# Fitting a nanobody to thioredoxin, side chain by side chain

Thioredoxin is a small redox protein that uses a pair of cysteines to reduce disulfides in other proteins. The site considered here includes an exposed tryptophan, the start of a helix bearing a tyrosine and two arginines, and neighboring loops that mix hydrophobic and acidic residues.

Target sequence: MMAPITGTANIDKVLTEGDVILGFSAPWCGYCRRLRPMVEKLSGEIETPIYGINVDEDEEIAKRYEVETIPTLIYFHEGKPVNRIIGYGNVGYNDLKSFVEKASQ

Starting nanobody: EVQLVESGGGLVQPGRSLTLSCAASGFLALYPEVGWYRQAPGKQRELVAAIYDEETEYADSVKGRFTISRDNAKNSIYLQMNSLRPEDTALYYCAAANHQRTLKPYWGQGTQVTVSS

Folding the sequences together gives this model.
Amino acid sequence: MMAPITGTANIDKVLTEGDVILGFSAPWCGYCRRLRPMVEKLSGEIETPIYGINVDEDEEIAKRYEVETIPTLIYFHEGKPVNRIIGYGNVGYNDLKSFVEKASQ
Amino acid sequence: EVQLVESGGGLVQPGRSLTLSCAASGFLALYPEVGWYRQAPGKQRELVAAIYDEETEYADSVKGRFTISRDNAKNSIYLQMNSLRPEDTALYYCAAANHQRTLKPYWGQGTQVTVSS
């Protein structure tokens, strides 16, 4: 299950606790609503935690990681972004799985 | 940039119909996602209906009663609201977005719909 997270301190903390995926979205984003079930499936099938960030609530975090479109997922290792995927268009579950597999190598 | 202006709100009796219109000041065709959202007093703004990627999405509470459409040639977005209920009372906003290019949608100022006996 993808857990929501908000606030710079909370986000910085989870970035120090091993590998983590941050998903950037907004409630008003139709593509985000369409992608969400696939992200939830992924979250149940991998060990890496996935946290959801509402960009309306955390604009500064989106700017920090240069998120210019949504939905966007970023895989973090040792507090640093190592892969990202933009979930617009025909992105499916297998694309999400590949995104994780490449980042975890 | 696009400016959006809603119209067509008002006071109506339960069971009646109302059509909301949203006029865009620029080329609406540049915005793949359009939608109507509503906010009742003391509540969060919620999805009513949206069009994106040739898909149409409705909130469960309005399915079968409301219809969203867009006419890019007229730079307009419409919401047909049938069988109105008191719980449909809210400020209705239209929105237009291209999430491939910007994080935030453009919003209208809102038009009030009040459904009361």

All the structures and binding outcomes below are computed predictions, not measurements. Each design changes the template, meaning the best design so far. Residues are numbered sequentially along each chain, with no antibody numbering scheme, and CDR1 to CDR3 are the nanobody's binding loops.

## 1. Asp53Tyr/Leu103Arg

Asp53 in CDR2 touches target Tyr31 and forms a salt bridge with Arg34, while Leu103 in CDR3 lies against target Glu68 and Thr69. With Asp53Tyr/Leu103Arg, would you expect a stronger or weaker binder?

Result: Much weaker, by prediction. The nanobody cannot be placed reliably. Losing a salt bridge or adding charge at a packing position could each be responsible.

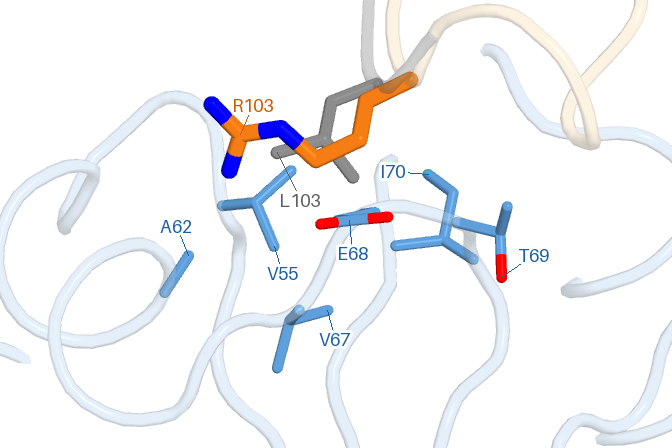
Leu103Arg near target Val67, Glu68, Thr69 and Ile70, with the old side chain gray, the new one orange and target residues blue. Here and below, any dashes link polar atoms that lie close in one sampled model; the text counts only contacts that most of the models share.

## 2. Asp53Ile/Arg101Gly

Asp53 pairs with target Arg34, whereas Arg101 in CDR3 only grazes target Glu68 and Thr69. Would Asp53Ile/Arg101Gly disrupt binding?

Result: No, predicted binding looks undisturbed, and the template stays. Ile53 keeps the contact with target Tyr31 but loses the salt bridge, and Gly101 makes a backbone hydrogen bond to target Glu68. Gains and losses may cancel.

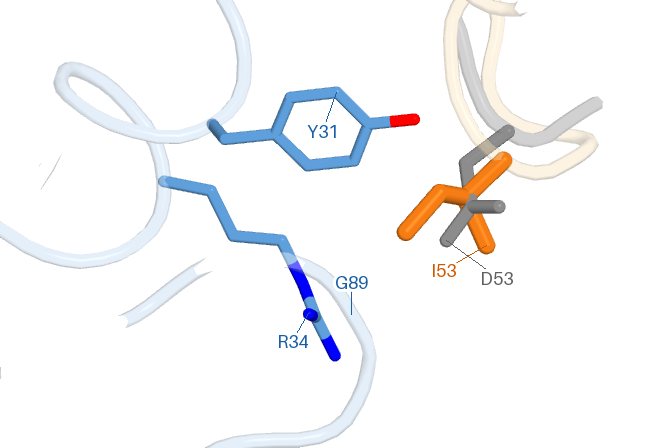
Asp53Ile beside target Tyr31 and Arg34.

## 3. Gln100Tyr

Gln100 in CDR3 rests against target Tyr88. Would Gln100Tyr be a step backward?

Result: No, the prediction is more like standing still. Tyr100 keeps that contact and adds a hydrogen bond to the same residue, perhaps worth little more than a bond to water. The change is not kept.

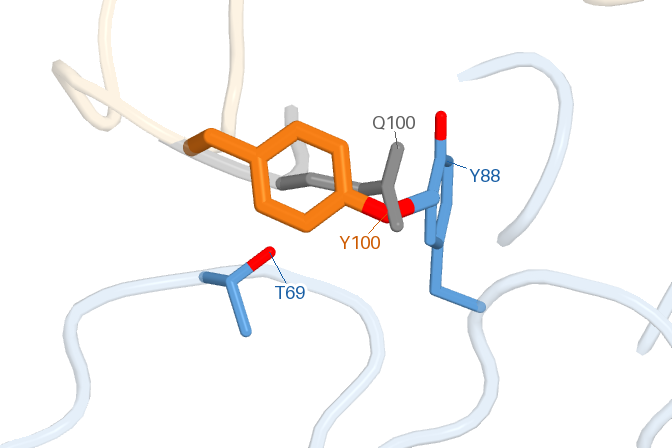
Gln100Tyr with target Thr69 and Tyr88.

## 4. Tyr52Glu

Tyr52 in CDR2 covers target Gly30, Tyr31 and Arg34 and hydrogen-bonds to the Gly30 backbone. Does Tyr52Glu weaken or strengthen the association?

Result: It greatly weakens the predicted association, leaving no trustworthy arrangement to inspect. Even with arginines nearby, a carboxylate is probably a poor substitute for a broad ring against this helix.

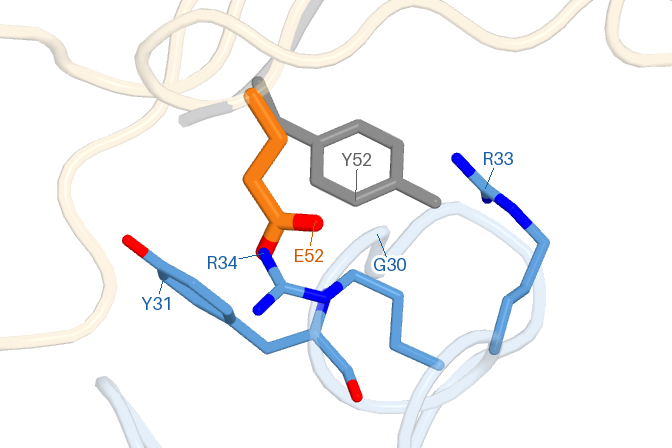
Tyr52Glu with target Gly30, Tyr31, Arg33 and Arg34.

## 5. Pro105Ala

Pro105, late in CDR3, touches target Trp28. Where does Pro105Ala stand relative to the template?

Result: Ahead in predicted binding, so it becomes the template. Ala105 still touches target Trp28, and binder Ala97 joins it. Binder His99 trades target Cys29 for contacts with Thr69 and Tyr88, while binder Lys104 loses its salt bridge to target Glu59. Removing proline's backbone constraint may let the loop settle more comfortably.

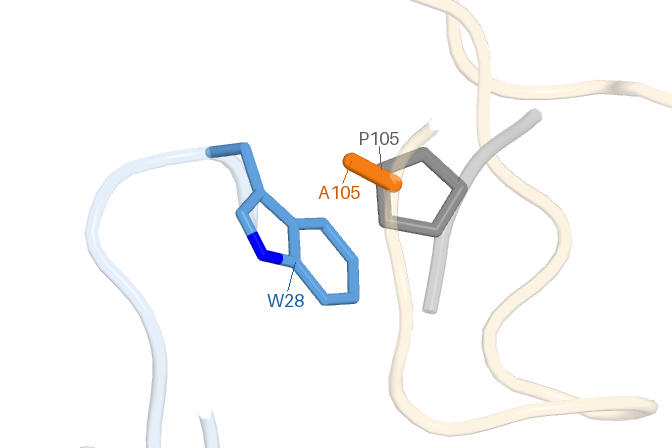
Pro105Ala beside target Trp28.

## 6. Leu103Tyr

Binder Leu103 now sits among target Val55, Val67, Thr69 and Ile70. True or false: Leu103Tyr would impair recognition?

Result: True, predicted recognition suffers. Tyr103 reaches more target residues and hydrogen-bonds to Glu59 and Glu68, but binder His99 loses its backbone bond to target Thr69. The larger ring may fit this mostly hydrophobic patch only by shifting the loop.

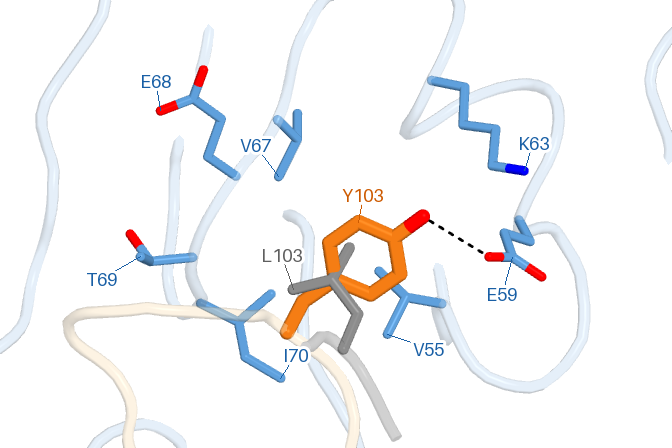
Leu103Tyr among target Val55, Glu59, Val67 and Ile70.

## 7. Glu33Lys

Glu33 in CDR1 touches target Cys29 and hydrogen-bonds to the Gly30 backbone. Would you call Glu33Lys a stronger or weaker binder?

Result: Far weaker in the prediction, with no dependable placement. Glutamate can accept a hydrogen bond from a backbone NH at the start of a helix. Lysine cannot, and its positive charge is probably unwelcome near target Arg33.

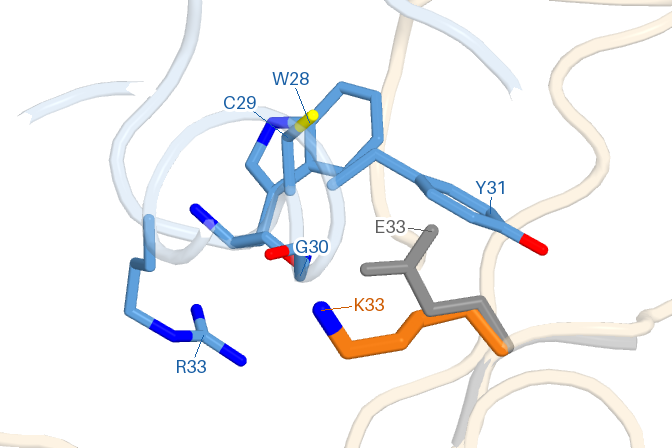
Glu33Lys, laid onto the earlier design's pose, near target Cys29, Gly30 and Arg33.

## 8. Tyr52His/Asp53Leu

Binder Tyr52 and Asp53 both touch target Tyr31, and they hydrogen-bond to target Gly30 and Tyr31, respectively. Would Tyr52His/Asp53Leu disrupt binding?

Result: Yes, modelled binding declines. His52 still meets both target residues, but Leu53 scarcely reaches Tyr31, and both hydrogen bonds disappear. A looser fit around the helix is plausible, though neither change can be blamed alone.

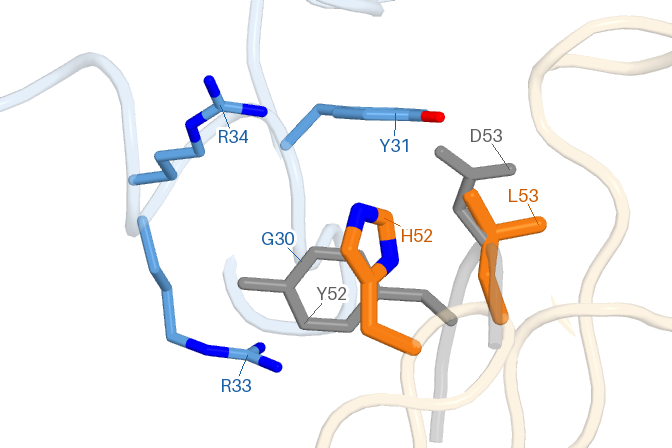
Tyr52His/Asp53Leu with target Gly30, Tyr31 and Arg34.

## 9. Ala97Arg

Ala97, at the base of CDR3, lies against target Trp28. Would Ala97Arg set this binder back?

Result: Yes, predicted binding worsens. Arg97 keeps that contact and bonds to the backbone of target Ile70, but binder Leu103 loses touch with Ile70, and binder Tyr37 loses a hydrogen bond to target Arg33. The long side chain may crowd the interface.

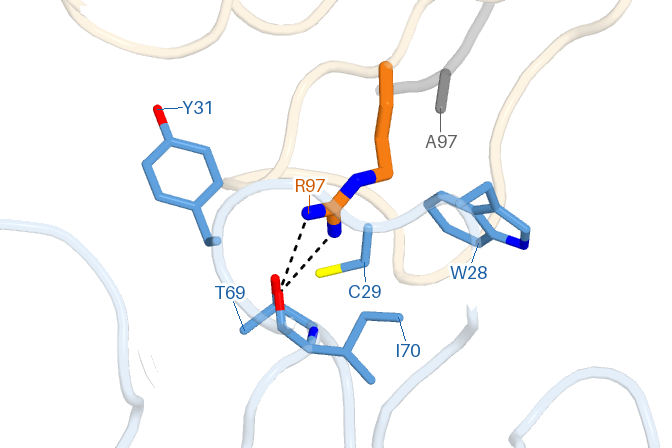
Ala97Arg near target Trp28 and Ile70.

## 10. Glu33Tyr/His99Trp

Binder Glu33 bonds to target Gly30. His99 in CDR3 touches target Trp28, Tyr31, Ile70 and Tyr88, with hydrogen bonds to Thr69 and Ile70. Does Glu33Tyr/His99Trp weaken or strengthen the association?

Result: It sharply weakens the computed association. Both new rings reach target Trp28, and Tyr33 bonds to its backbone, but the three earlier hydrogen bonds are gone. Added bulk at either position could be the cause.

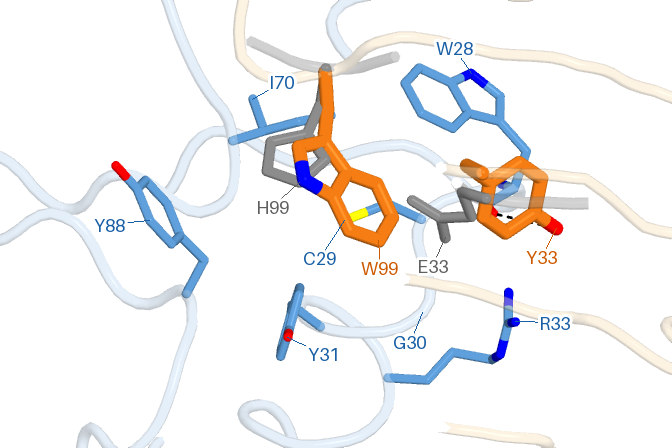
Glu33Tyr/His99Trp with target Trp28, Cys29, Gly30, Tyr31 and Ile70.

## 11. Tyr52Phe

Binder Tyr52 lies over target Gly30 and Tyr31 and bonds to the Gly30 backbone. Where does Tyr52Phe stand against the template?

Result: Level in predicted binding, so tyrosine stays. Phe52 loses the hydrogen bond but preserves the packing, and binder Glu33 gains contact with target Tyr31. In this template, the ring seems sufficient.

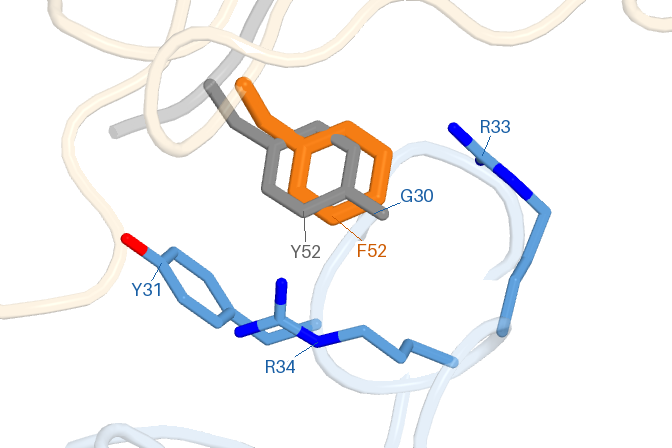
Tyr52Phe beside target Gly30 and Tyr31.

## 12. Gln100Tyr

With Ala105 in place, binder Gln100 still touches target Tyr88. True or false: Gln100Tyr would impair recognition here?

Result: False, predicted recognition holds steady, and the template is unchanged. Tyr100 meets the same target residue, while binder Leu103 slips off target Ile70. As in design 3, a ring offers no evident advantage.

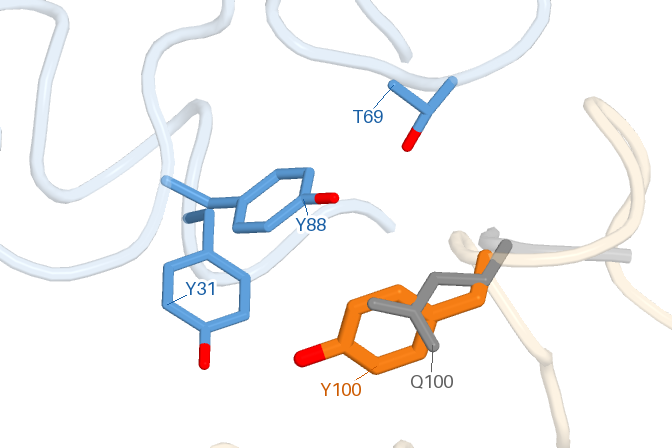
Gln100Tyr near target Tyr31, Thr69 and Tyr88.

## 13. Glu55Asp

Glu55 in CDR2 makes only glancing contact with target Arg34. Would Glu55Asp give a stronger or weaker binder?

Result: Neither; predicted binding is comparable, and Glu55 stays. Asp55 forms a salt bridge with that arginine, but the cost of drawing both charges away from water may offset it.

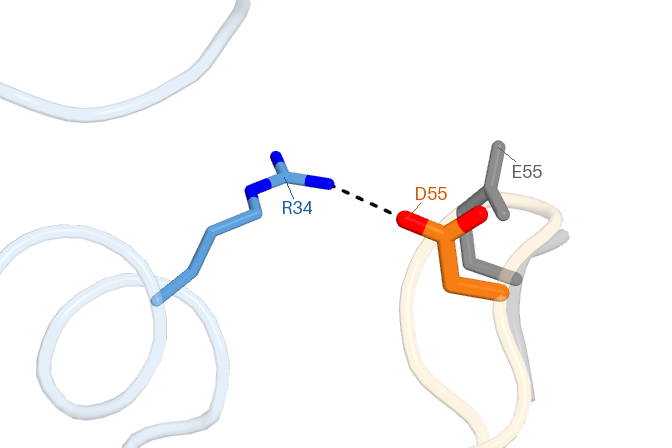
Glu55Asp beside target Arg34.

## 14. Asp53Phe/His99Phe

Binder Asp53 hydrogen-bonds to target Tyr31, and binder His99 sits among target Trp28, Tyr31, Ile70 and Tyr88. Would Asp53Phe/His99Phe disrupt binding?

Result: No, it enhances predicted binding and becomes the template. Phe53 spans target Tyr31 and Tyr88. Phe99 touches target Trp28, Cys29 and Ile70, pairing backbone to backbone with Ile70. Aromatic packing and backbone pairing could both help, but their contributions cannot be separated.

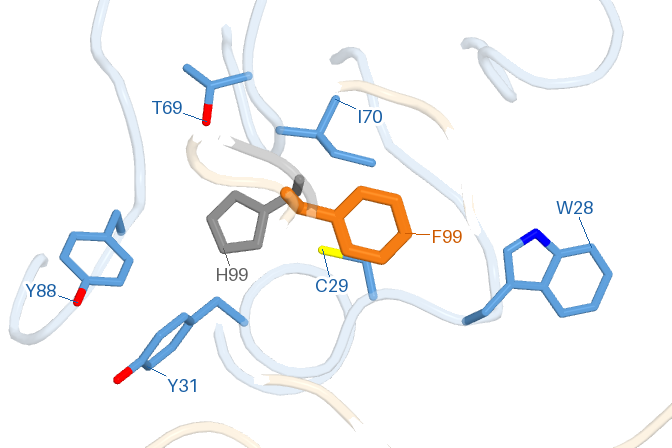
His99Phe with target Trp28, Cys29 and Ile70.

## 15. Tyr52Phe

Binder Tyr52, now next to Phe53, touches target Gly30 and Tyr31 without a hydrogen bond. Would Tyr52Phe be a step backward in this setting?

Result: Yes, predicted binding worsens greatly. Phe52 keeps those contacts and adds target Arg34, so local packing does not explain the drop. Elsewhere, binder Tyr37 loses its hydrogen bonds to target Trp28 and Arg33, and binder Phe99 leaves Trp28, suggesting a wider shift. A change tolerated in design 11 need not transfer to another template.

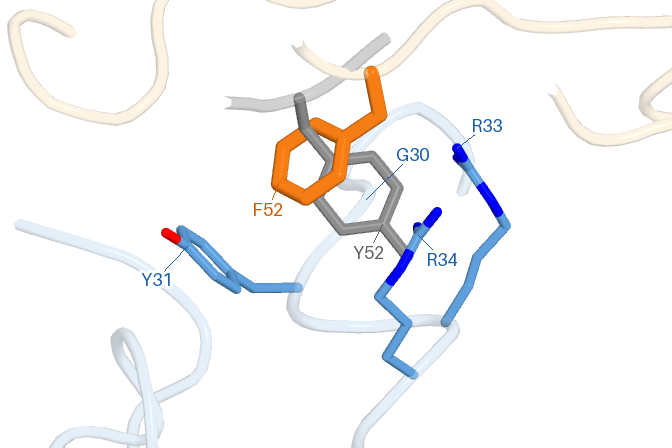
Tyr52Phe with target Gly30, Tyr31, Arg33 and Arg34.

## 16. Glu57Arg

Glu57 in CDR2 lies along target Arg33 and forms a salt bridge with it. Does Glu57Arg weaken or strengthen the association?

Result: It severely weakens the predicted association, and no convincing complex emerges. Reversing the charge probably turns attraction into repulsion.

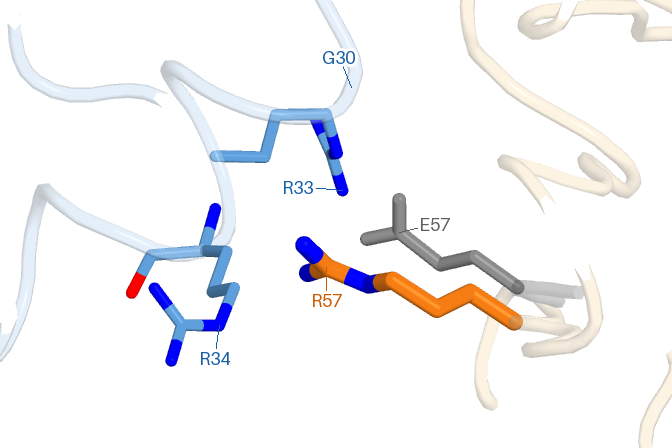
Glu57Arg near target Arg33 and Arg34.

## 17. Phe99Ser

Binder Phe99 contacts target Trp28, Cys29 and Ile70 and shares a backbone hydrogen bond with Ile70. Where does Phe99Ser stand relative to the template?

Result: Ahead in predicted binding, and the change is kept. Ser99 still touches target Trp28 and Ile70, retains the backbone pairing and adds another hydrogen bond to the Ile70 backbone. Binder Gln100 now bonds there too, although binder Glu33 loses its bond to target Gly30. A small polar side chain may let CDR3 fit more closely against the target's main chain.

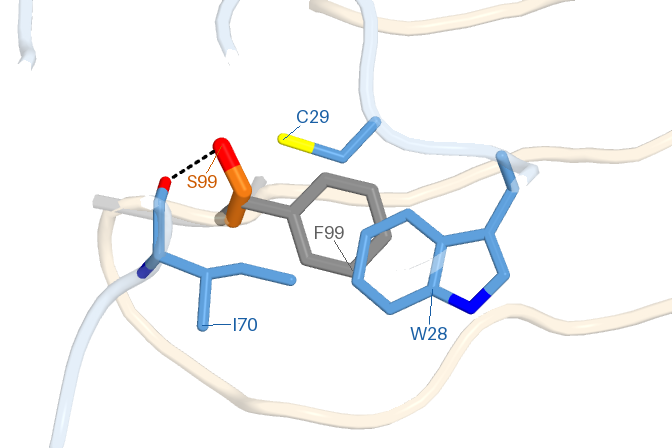
Phe99Ser with target Trp28, Cys29 and Ile70.

## The resulting nanobody

Design 17 is the best overall. It carries Asp53Phe/His99Ser/Pro105Ala relative to the start and is predicted to bind far better, with a confidently modelled interface.

Final sequence: EVQLVESGGGLVQPGRSLTLSCAASGFLALYPEVGWYRQAPGKQRELVAAIYFEETEYADSVKGRFTISRDNAKNSIYLQMNSLRPEDTALYYCAAANSQRTLKAYWGQGTQVTVSS

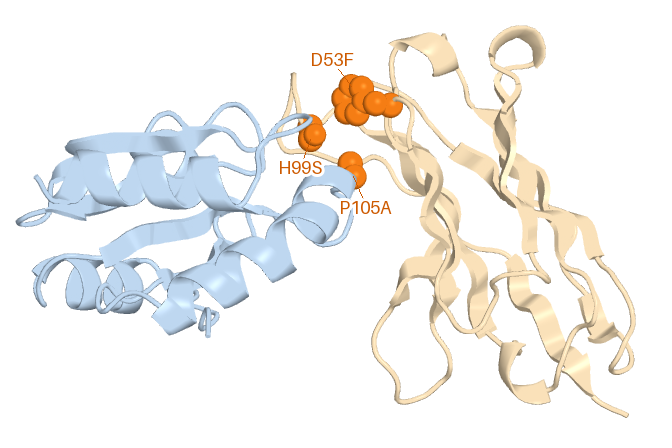
The final complex, with thioredoxin pale blue, the nanobody pale orange and side chains that differ from the start as orange spheres.

## What thioredoxin wants from a binder

The predictions favor a close fit around target Trp28, supplied by framework Tyr37 and Trp107 and by alanines at binder positions 97 and 105. They favor a small polar serine at binder position 99, bonding alongside Gln100 to the backbone of target Ile70, and leucine at 103 against the patch of target Val55, Val67 and Ile70.

Along the helix, the favored binder has Tyr52 over target Gly30 and Tyr31, and acidic residues at 55 and 57 facing target Arg34 and Arg33. It also keeps Glu33 in CDR1. Its Phe53 spans two target tyrosines, though that change is never tested alone.

The predictions argue against positive charge at binder positions 33 and 57, glutamate at 52, arginine at 97 and tyrosine at 103. Even removing the hydroxyl from binder Tyr52 can be costly, depending on the template. Extra contacts alone do not ensure better predicted binding, so judge each change by what the rest of the interface keeps.